Designing a minibinder against a DUF5655 domain

How do you hold on to a surface that is part oily and part charged? On this DUF5655 domain-containing protein from the Terrabacteria group, aromatic side chains lie among lysines, arginines and exposed backbone. A binder has to cover the nonpolar parts while finding a partner for each polar group it takes out of water. None of the binders here has been made or tested: structures and binding outcomes alike are computed.

Here is the target: MSNTNKMIGHFEDKPATQLFYEQVDDGVSHLPGGKKEVHAQASYAVKRKFLWMWAYEQTADGTLYLTVLLDEKWNHPQLHSITQVSANRWNHHVVIKDLESAQSEWLKELLQKGYLFAKK

And here is our 82-residue starting binder: MKKRTRTYRFRLPDRDGNIVEQRLVIYVDENGNKYLYVYNEDGELLLSDYYSADDDDEDDEEIFEFYLQLAKQGVILLEDLQ

The predicted pose of the binder on its target:
């Protein structure tokens, strides 16, 4: 069996993950110029994509994964990791395991940075 | 506008250090919309995404690197996050 899990962008079978997703989604879905697509991830764009959210189909409830794309490297202790994908693009990976993190000010700041980047 | 399909191969160490292979398929339709699919060696779909032709396009190499990093996470990261 493969070690990789299928990514899903809908969370009705994972009530805690769904709750965390809703906190983040509520904060970004109404931003001017924003567009949302749901495929294997829930993704958000303005002129370009800046936020992806997902879970893994076979893992337990209570974890939401997300990535925010910026044109800068933004260091914060709560980030899971930062990956450079091109000369001026960095993905900031976040793992949400509780409601406090889903509602945190540092996450709101990261999301705002992503939105401002996506508008440029 | 001309349709196209590109396929990229990922060689990924799993949590035991074994190399697994995955494929990223990028299909671009006649309007310039991009559809992306990542499959494991067994042909199982692991993720998909969509980029509208109306958005600023990311070039294929940037898309390749992004999904390569997601695939690396999927192979090894789950155990570190338990």
């Amino acid at each position: 069996m493969s070690n990789t899990n299928k990514m899903i962008g809908h969370f009705e079978d994972k009530p805690a993950t769904q709750l965390f997703y809703e906190q983040v989604d509520d904060g970004v879905s109404h931003l001017p110029g924003g567009k949302k697509e749901v495929h294997a991830q829930a993704s958000y764009a303005v002129k370009r994509k800046f936020l992806w959210m997902w879970a893994y189909e076979q893992t337990a409830d209570g974890t939401l994964y997300l990535t925010v794309l910026l044109d800068e490297k933004w260091n914060h202790p709560q980030l899971h990791s930062i990956t450079q994908v091109s000369a001026n693009r960095w993905n900031h990976h976040v793992v949400i395991k509780d409601l406090e993190s889903a509602q945190s000010e540092w996450l709101k700041e990261l999301l705002q940075k992503g939105y401002l980047f996506a508008k440029k | 506008m001309k349709k196209r399909t590109r396929t990229y191969r990922f060689r990924l160490p799993d949590r035991d250090g074994n190399i697994v292979e995955q494929r990223l398929v990028i299909y671009v339709d006649e309007n310039g919309n991009k559809y992306l699919y990542v499959y494991n060696e067994d042909g199982e779909l692991l993720l998909s995404d969509y980029y509208s032709a109306d958005d600023d396009d990311e070039d294929d190499e940037e898309i390749f690197e992004f999904y390569l990093q997601l695939a690396k996470q999927g192979v090894i990261l789950l155990e570190d996050l338990q």

The binder meets the site mainly with its fourth strand, its helix and nearby loops. Each round makes several replacements in the best design so far, which we call the reference.

1. Should R15Q, N40V, L46I and Q73G be made, recognition of the target is predicted to deteriorate sharply. The variant has no reliable placement on the target. In the reference, binder L46 rests on target T4 and pairs its backbone with target M7, while binder Q73 hydrogen-bonds to target H93. Glycine gives up that side-chain bond and tends to weaken helices, which may contribute. We keep the starting design.

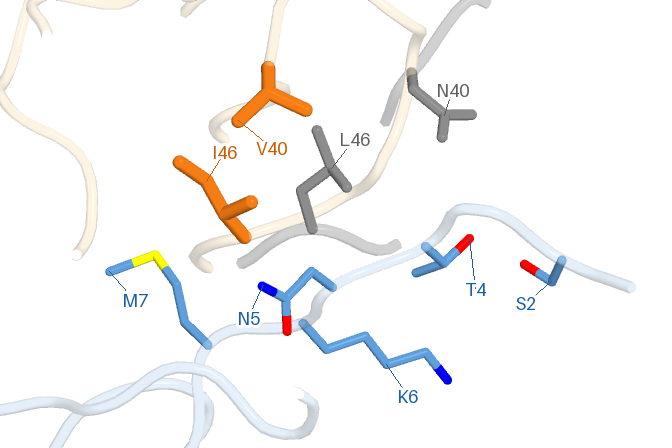
L46I and N40V near target S2, T4 and M7, with old side chains gray, new ones orange and target residues blue. Dashes in these pictures mark polar contacts in a single prediction; the text follows the consensus of the predictions, so the two can differ.

2. Relative to the reference, R15K with D49E is predicted to make a poorer binder, with no dependable docking. Binder R15 has no steady contact, but D49, on the strand, forms a salt bridge with target K49 and a hydrogen bond with target W52. Glutamate keeps the charge and adds a carbon, so perhaps reach matters here.

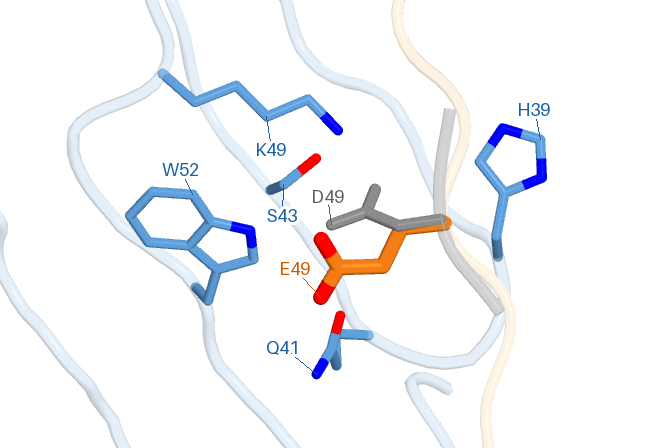
D49E overlaid on the reference pose, near target K49 and W52.

3. The Y51W, E58D, Q82R variant is predicted to lose affinity. Its position on the target is uncertain. Binder Y51 ordinarily lies against target K49, whereas loop residue E58 only grazes target R89 and Q82 has no regular partner. Tryptophan's larger ring may fit poorly against the lysine, though we cannot separate the replacements.

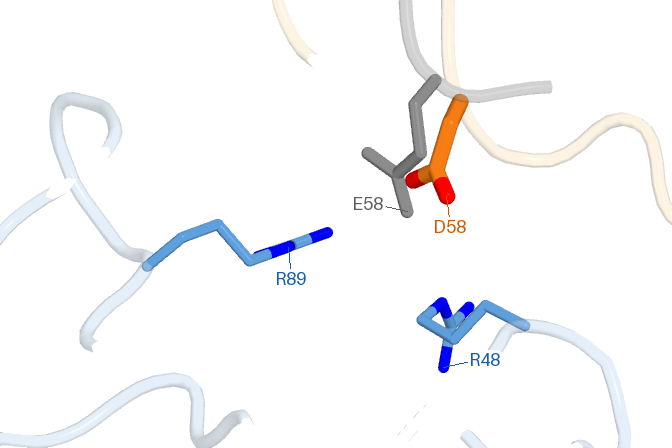
E58D overlaid on the reference pose, near target R48 and R89.

4. The binder with E62Q, F66L and V75Y should, by prediction, bind less avidly than the reference. All three sit on the helix, and no clear binding mode emerges. Binder E62 engages target S86 and R89, F66 covers target W52 and N91, and V75 touches target T4. Glutamine cannot keep the salt bridge to the arginine, which is one possible cost.

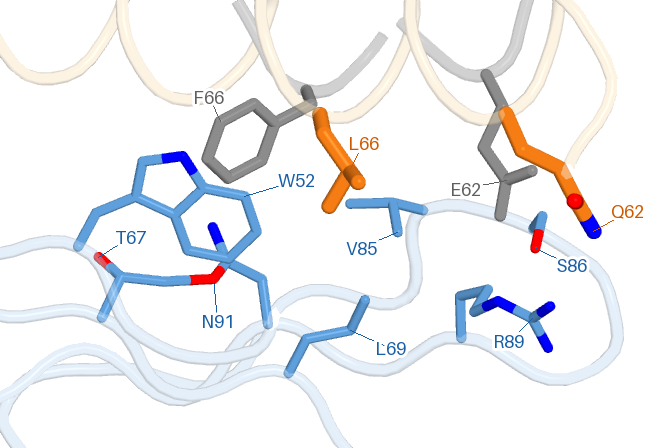
F66L and E62Q near target W52, S86, R89 and N91.

5. Next we make L47M, L78Q and E79P. The predicted hold on the target is tighter. Binder M47 lies against target M7, as leucine did. Loop residue Q78 keeps target N5 but leaves target Y56, and P79 makes no steady contact. Elsewhere, binder E58 gains a salt bridge with target R89 and binder L81 reaches target Q58, although the backbone pairing of binder S48 with target A40 goes. Proline may stiffen the loop helpfully, but the contacts offer no clear explanation. This becomes the reference.

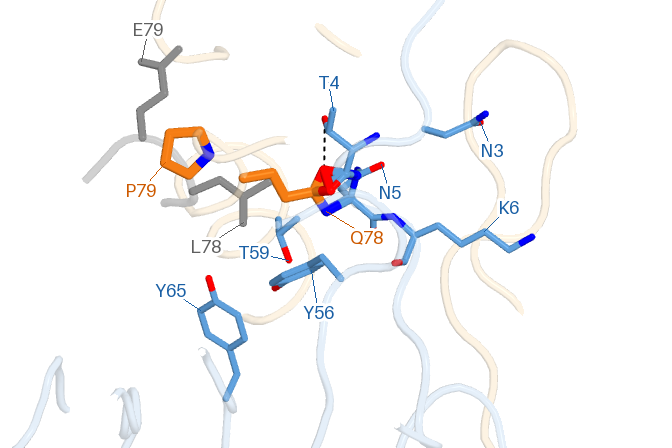
L78Q and E79P near target N5, Y56 and Y65.

6. If D42A, L45I and L77F are made, predicted recognition falls off steeply, and the model cannot settle on a complex. Binder D42 and L45 have only peripheral contacts, with target M1 and K6. L77, at the helix end, sits against target Y65 and H80 and bonds to the tyrosine through its backbone. A phenyl ring may crowd that corner.

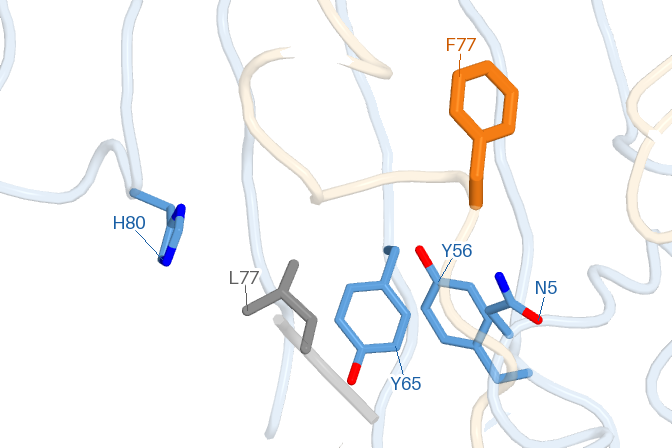
L77F overlaid on the reference pose, near target Y65 and H80.

7. Compared with the reference, L46V, Y67R and Q78S give a much poorer binder in the model, without a trustworthy pose. Binder Y67 only brushes target W52, and Q78 touches target N5. L46 pairs with target M7 through its backbone, which valine could also do. Branching close to that backbone, as with isoleucine in round 1, might disturb the local fit.

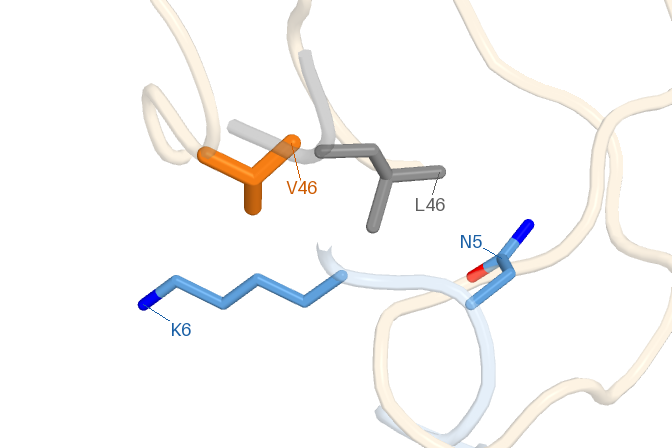
L46V overlaid on the reference pose, near target N5 and K6.

8. The L46M, Y51F, E65Q variant is expected to lose a great deal of affinity. These look like mild replacements, yet the binder finds no convincing seat. Methionine is unbranched, so branching cannot be the whole story at position 46. Binder Y51, against target K49, also loses its hydroxyl, and E65, against target V85, its charge. The contacts do not tell us which matters.

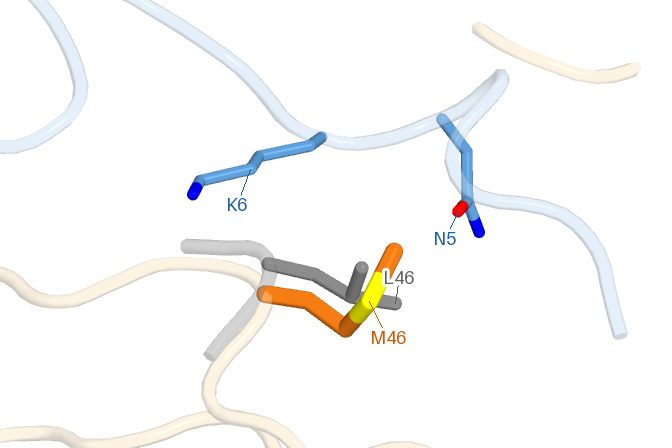
L46M overlaid on the reference pose, near target N5 and K6.

9. With M47L, L77Y, Q78R and D80S, the binder is expected to bind far less avidly, and its docking is unresolved. M47L merely restores the starting residue beside target M7. Binder D80 pairs its backbone with target A60, and Q78 touches target N5. As in round 6, position 77 receives an aromatic ring next to target Y65 and H80, so crowding is again a suspect.

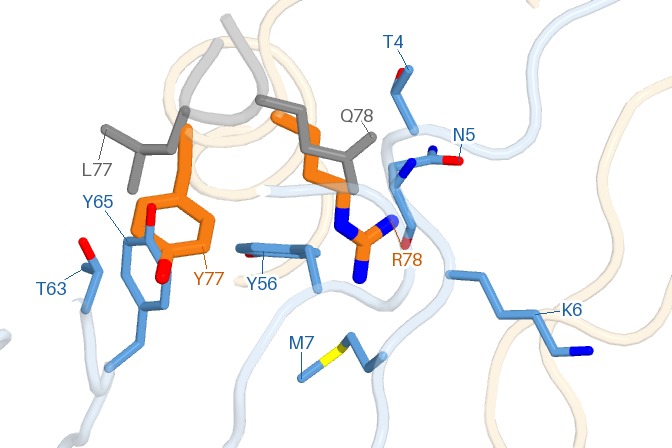
Q78R and L77Y overlaid on the reference pose, near target N5, Y56 and Y65.

10. Now take N40Q, Y50A, D56Y and L81Y. The modelled hold is much looser, with no well-defined complex. Alanine removes the binder ring lying on target E37 and H39. Replacing binder D56, which pairs its backbone with target K47, removes a salt bridge to target R48. These seem likelier costs than changes at the lightly engaged N40, or at L81 beside target Q58.

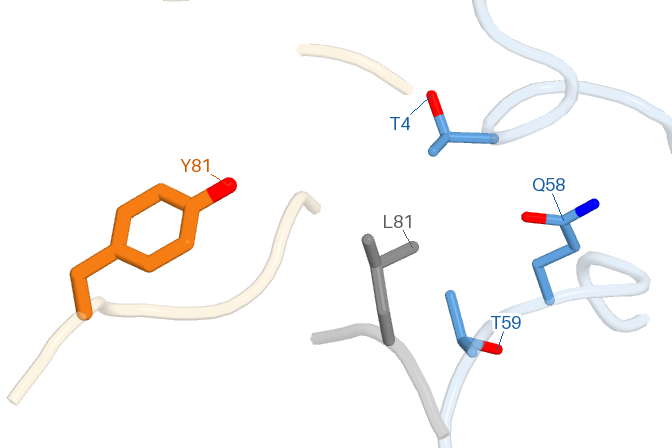
L81Y overlaid on the reference pose, near target Q58 and T59.

11. Should we make L45R, M47Y and L70N, recognition is expected to deteriorate. The binder adopts a different pose, in which neither R45 nor Y47 holds a steady contact. Binder L70 lay on target W54, while N70 touches target V85 and hydrogen-bonds to its backbone. That new bond apparently cannot make up for what position 47 had at target M7 and position 70 at the tryptophan.

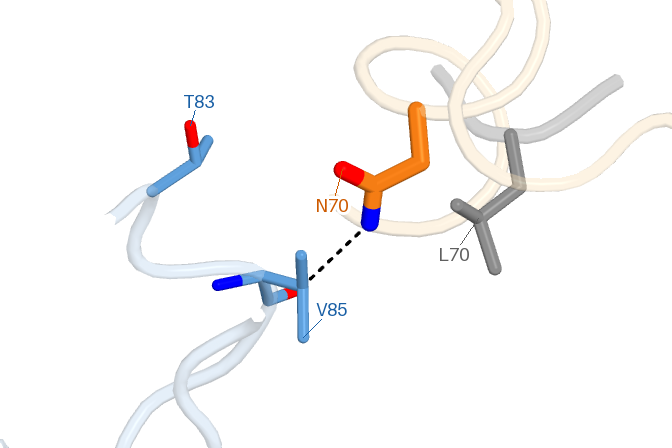
L70N near target T83 and V85, with the old binder overlaid on the new pose.

12. Relative to the reference, Q73F with L77T makes a far better binder by prediction. On the helix, Q73 touches only target H93. F73 reaches target W54, Y65, H80, H93 and V95, a cluster of rings and nonpolar surface well suited to a phenyl group. The smaller T77 keeps target H80 and releases target Y65, and binder Q69 picks up target V85. Filling the cluster probably explains much of the gain, though threonine may help make room. We carry both forward in a new reference.

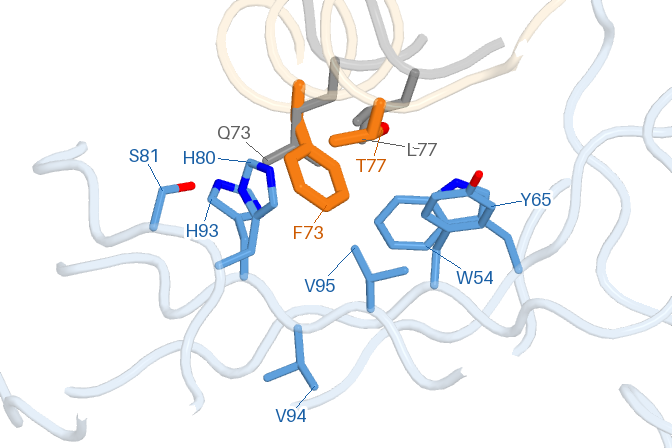
Q73F and L77T near target W54, Y65, H80, H93 and V95.

13. The D42E, D49I, E62R variant suffers a large predicted loss of affinity and cannot be placed with confidence. Binder D42 hardly reaches target S2. Isoleucine at 49, however, can neither pair with target K49 nor hydrogen-bond to target W52. And binder E62, bonded to target S86, becomes a positive residue near target R89. Either mismatch could be costly.

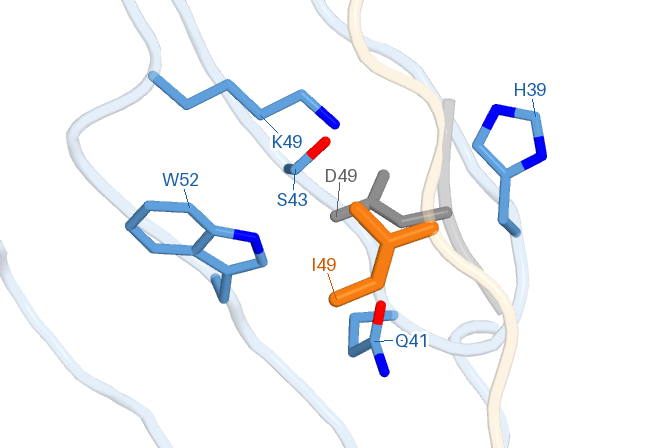
D49I overlaid on the reference pose, near target K49 and W52.

14. The binder with L70K and Q78H should bind less avidly, according to the model. Binder K70 keeps target W54, adds target M7 and hydrogen-bonds to target Q41, while H78 only skims target T4. Elsewhere some contacts appear, but binder S48 loses a hydrogen bond to the backbone of target A40. Partly burying a positive charge may cost more than the new contacts return.

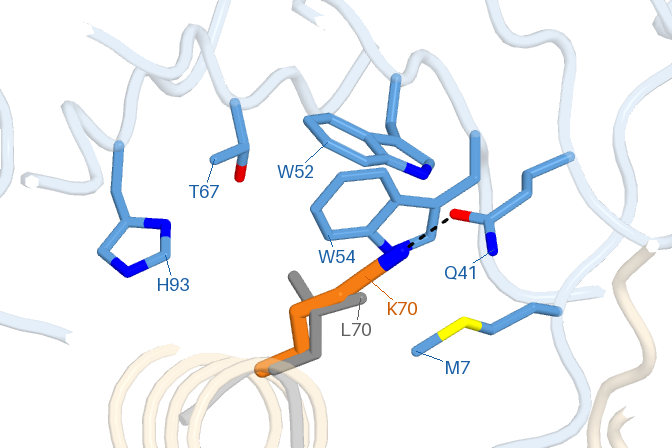
L70K near target M7, Q41 and W54.

15. Consider F73Y, Q78L and L81Y. The computed hold is far looser. Binder Y73 hydrogen-bonds to target H80 and keeps H93, but leaves target W54, Y65 and V95. L78 regains target N5 and Y56, while Y81 has no steady partner. The pose shifts, and binder L46 and M47 both come off target M7. Plausibly the added hydroxyl keeps the ring from seating in the cluster.

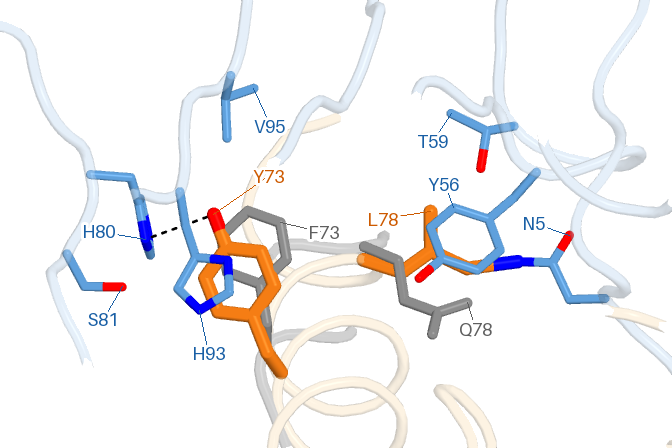
F73Y and Q78L near target N5, Y56, H80 and H93.

16. If we make S48E, Y50I, Q69S and L70I, recognition is predicted to improve. On the strand, binder E48 pairs backbone to backbone with target A40, and I50 keeps target H39 and its backbone bond to target K49 while leaving target E37. On the helix, S69 keeps a hydrogen bond to target N91 and adds one to H93, giving up those to target T83 and Q84. Binder I70 spans target M7 and W54, and M47 adds target A40. Strand and helix may both fit more snugly, although binder E58 loses its salt bridge. All four enter the reference.

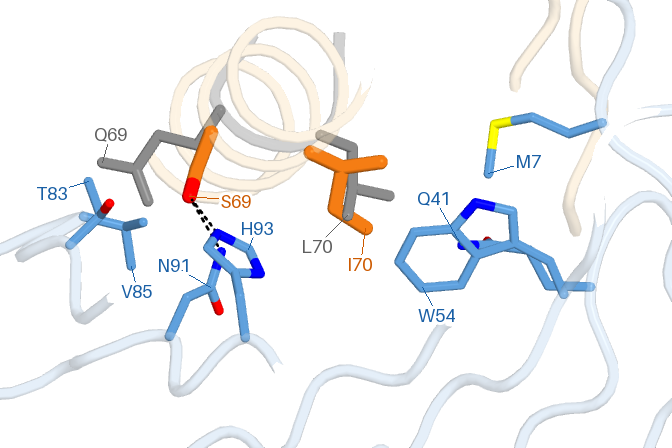
Q69S and L70I near target M7, W54, N91 and H93.

17. Against the reference, V20Q, D49N, Y51L and Q82E yield a poorer predicted binder. Binder Q20 loses a faint contact with target T4, while L51 still touches target K49 and E82 target A60. N49 hydrogen-bonds to target Q41 and escapes the repulsion from target E37, but gives up the salt bridge with target K49. That trade may be unfavorable. Binder E58 also takes over from D56 at target R48.

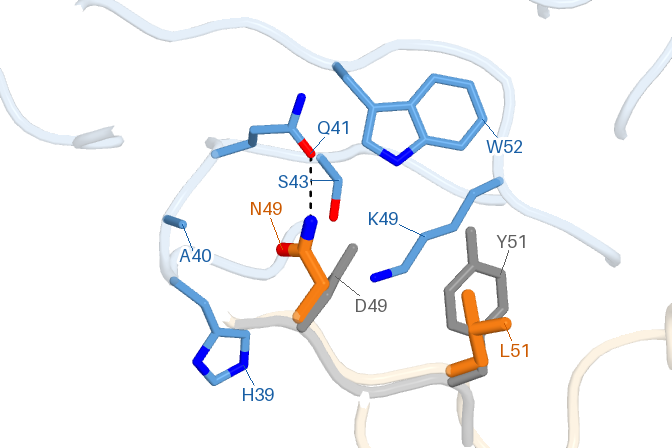
D49N and Y51L near target Q41 and K49.

18. The F66I, G74M, V75A variant roughly keeps its predicted affinity. Binder I66 still covers target W52 and adds target L69 and V85. M74 reaches target Q41, W54 and Y56, where glycine offered almost nothing, and A75 stays clear. But the pose shifts, and binder L46 and M47 lose target M7. Gains and losses seem to cancel, and the reference stays.

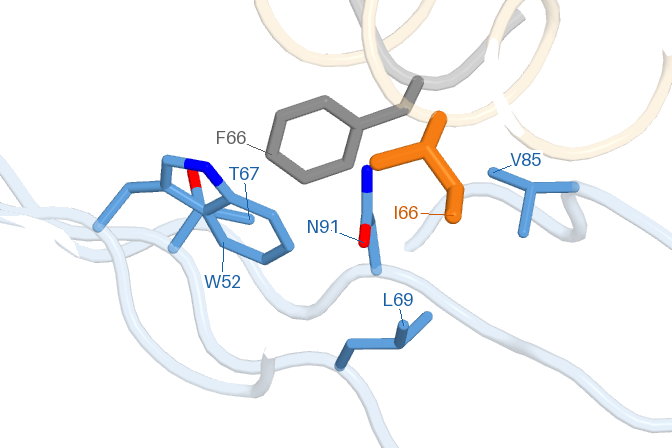
F66I near target W52, L69, V85 and N91.

19. The binder with D16T, N40G, F66M and I70E is expected to bind about as avidly as the reference. Binder T16 and G40 give up loop hydrogen bonds to target S2, N3 and T4. M66 covers target W52, L69 and V85, much as isoleucine did. E70 leaves target M7 but keeps W54 and bonds to target Q41, so a charge can be tolerated here. Binder E58 regains target R89, perhaps offsetting the losses. We keep the reference.

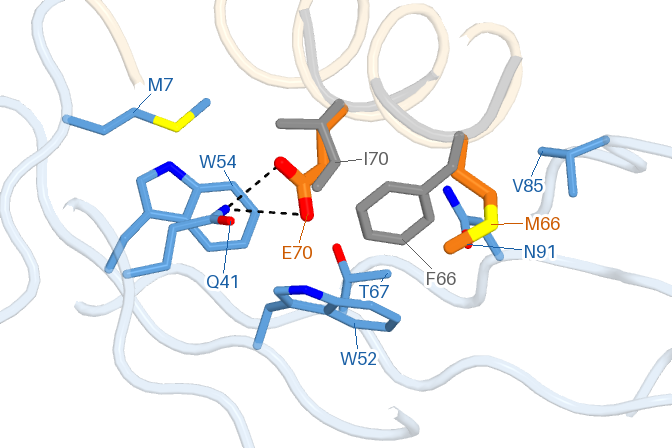
I70E and F66M near target M7, Q41, W52 and W54.

The best design is therefore the one from round 16. It carries L47M, S48E, Y50I, Q69S, L70I, Q73F, L77T, L78Q and E79P, and is predicted to bind far better than the start, with a confidently modelled interface.

Here is its sequence: MKKRTRTYRFRLPDRDGNIVEQRLVIYVDENGNKYLYVYNEDGELLMEDIYSADDDDEDDEEIFEFYLSIAKFGVITQPDLQ

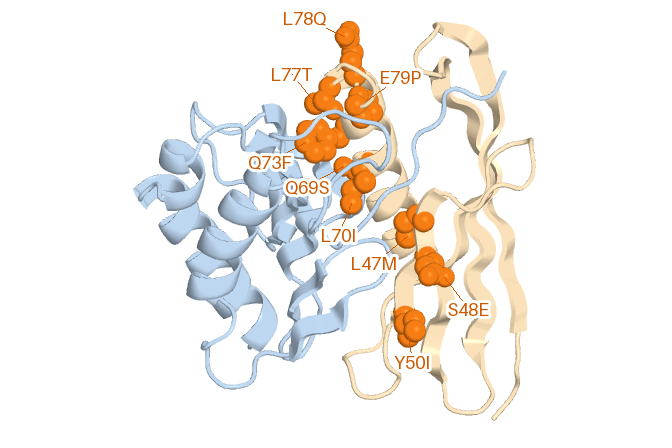
The final complex, with the target pale blue, the binder pale orange and side chains that differ from the start as orange spheres.

So what does this target want? Since replacements always came in groups, each preference is an inference. On the binder's helix, the predictions favor phenylalanine at 73, filling the cluster of target W54, Y65, H80, H93 and V95, with a compact threonine at 77. They favor serine at 69, bonding to target N91 and H93, and a hydrophobic residue at 66 over target W52, where isoleucine and methionine can stand in for phenylalanine. Position 70 should stay on target W54, preferably as isoleucine, though glutamate is tolerated.

Along the binder's strand, the predictions favor L46 and M47 at target M7, backbone pairing of 48 with target A40, I50 on target H39, and D49 and Y51 at target K49. Acidic binder residues at 55 and 56 meet target K35 and R48, and binder E62 bonds to target S86.

They disfavor tyrosine or glycine at 73, aromatic rings at 77, lysine or asparagine at 70, and replacing L46, D49, Y51 or E62. Above all, they favor keeping strand and helix seated together, since new contacts bring no predicted gain when the binder slips off target M7.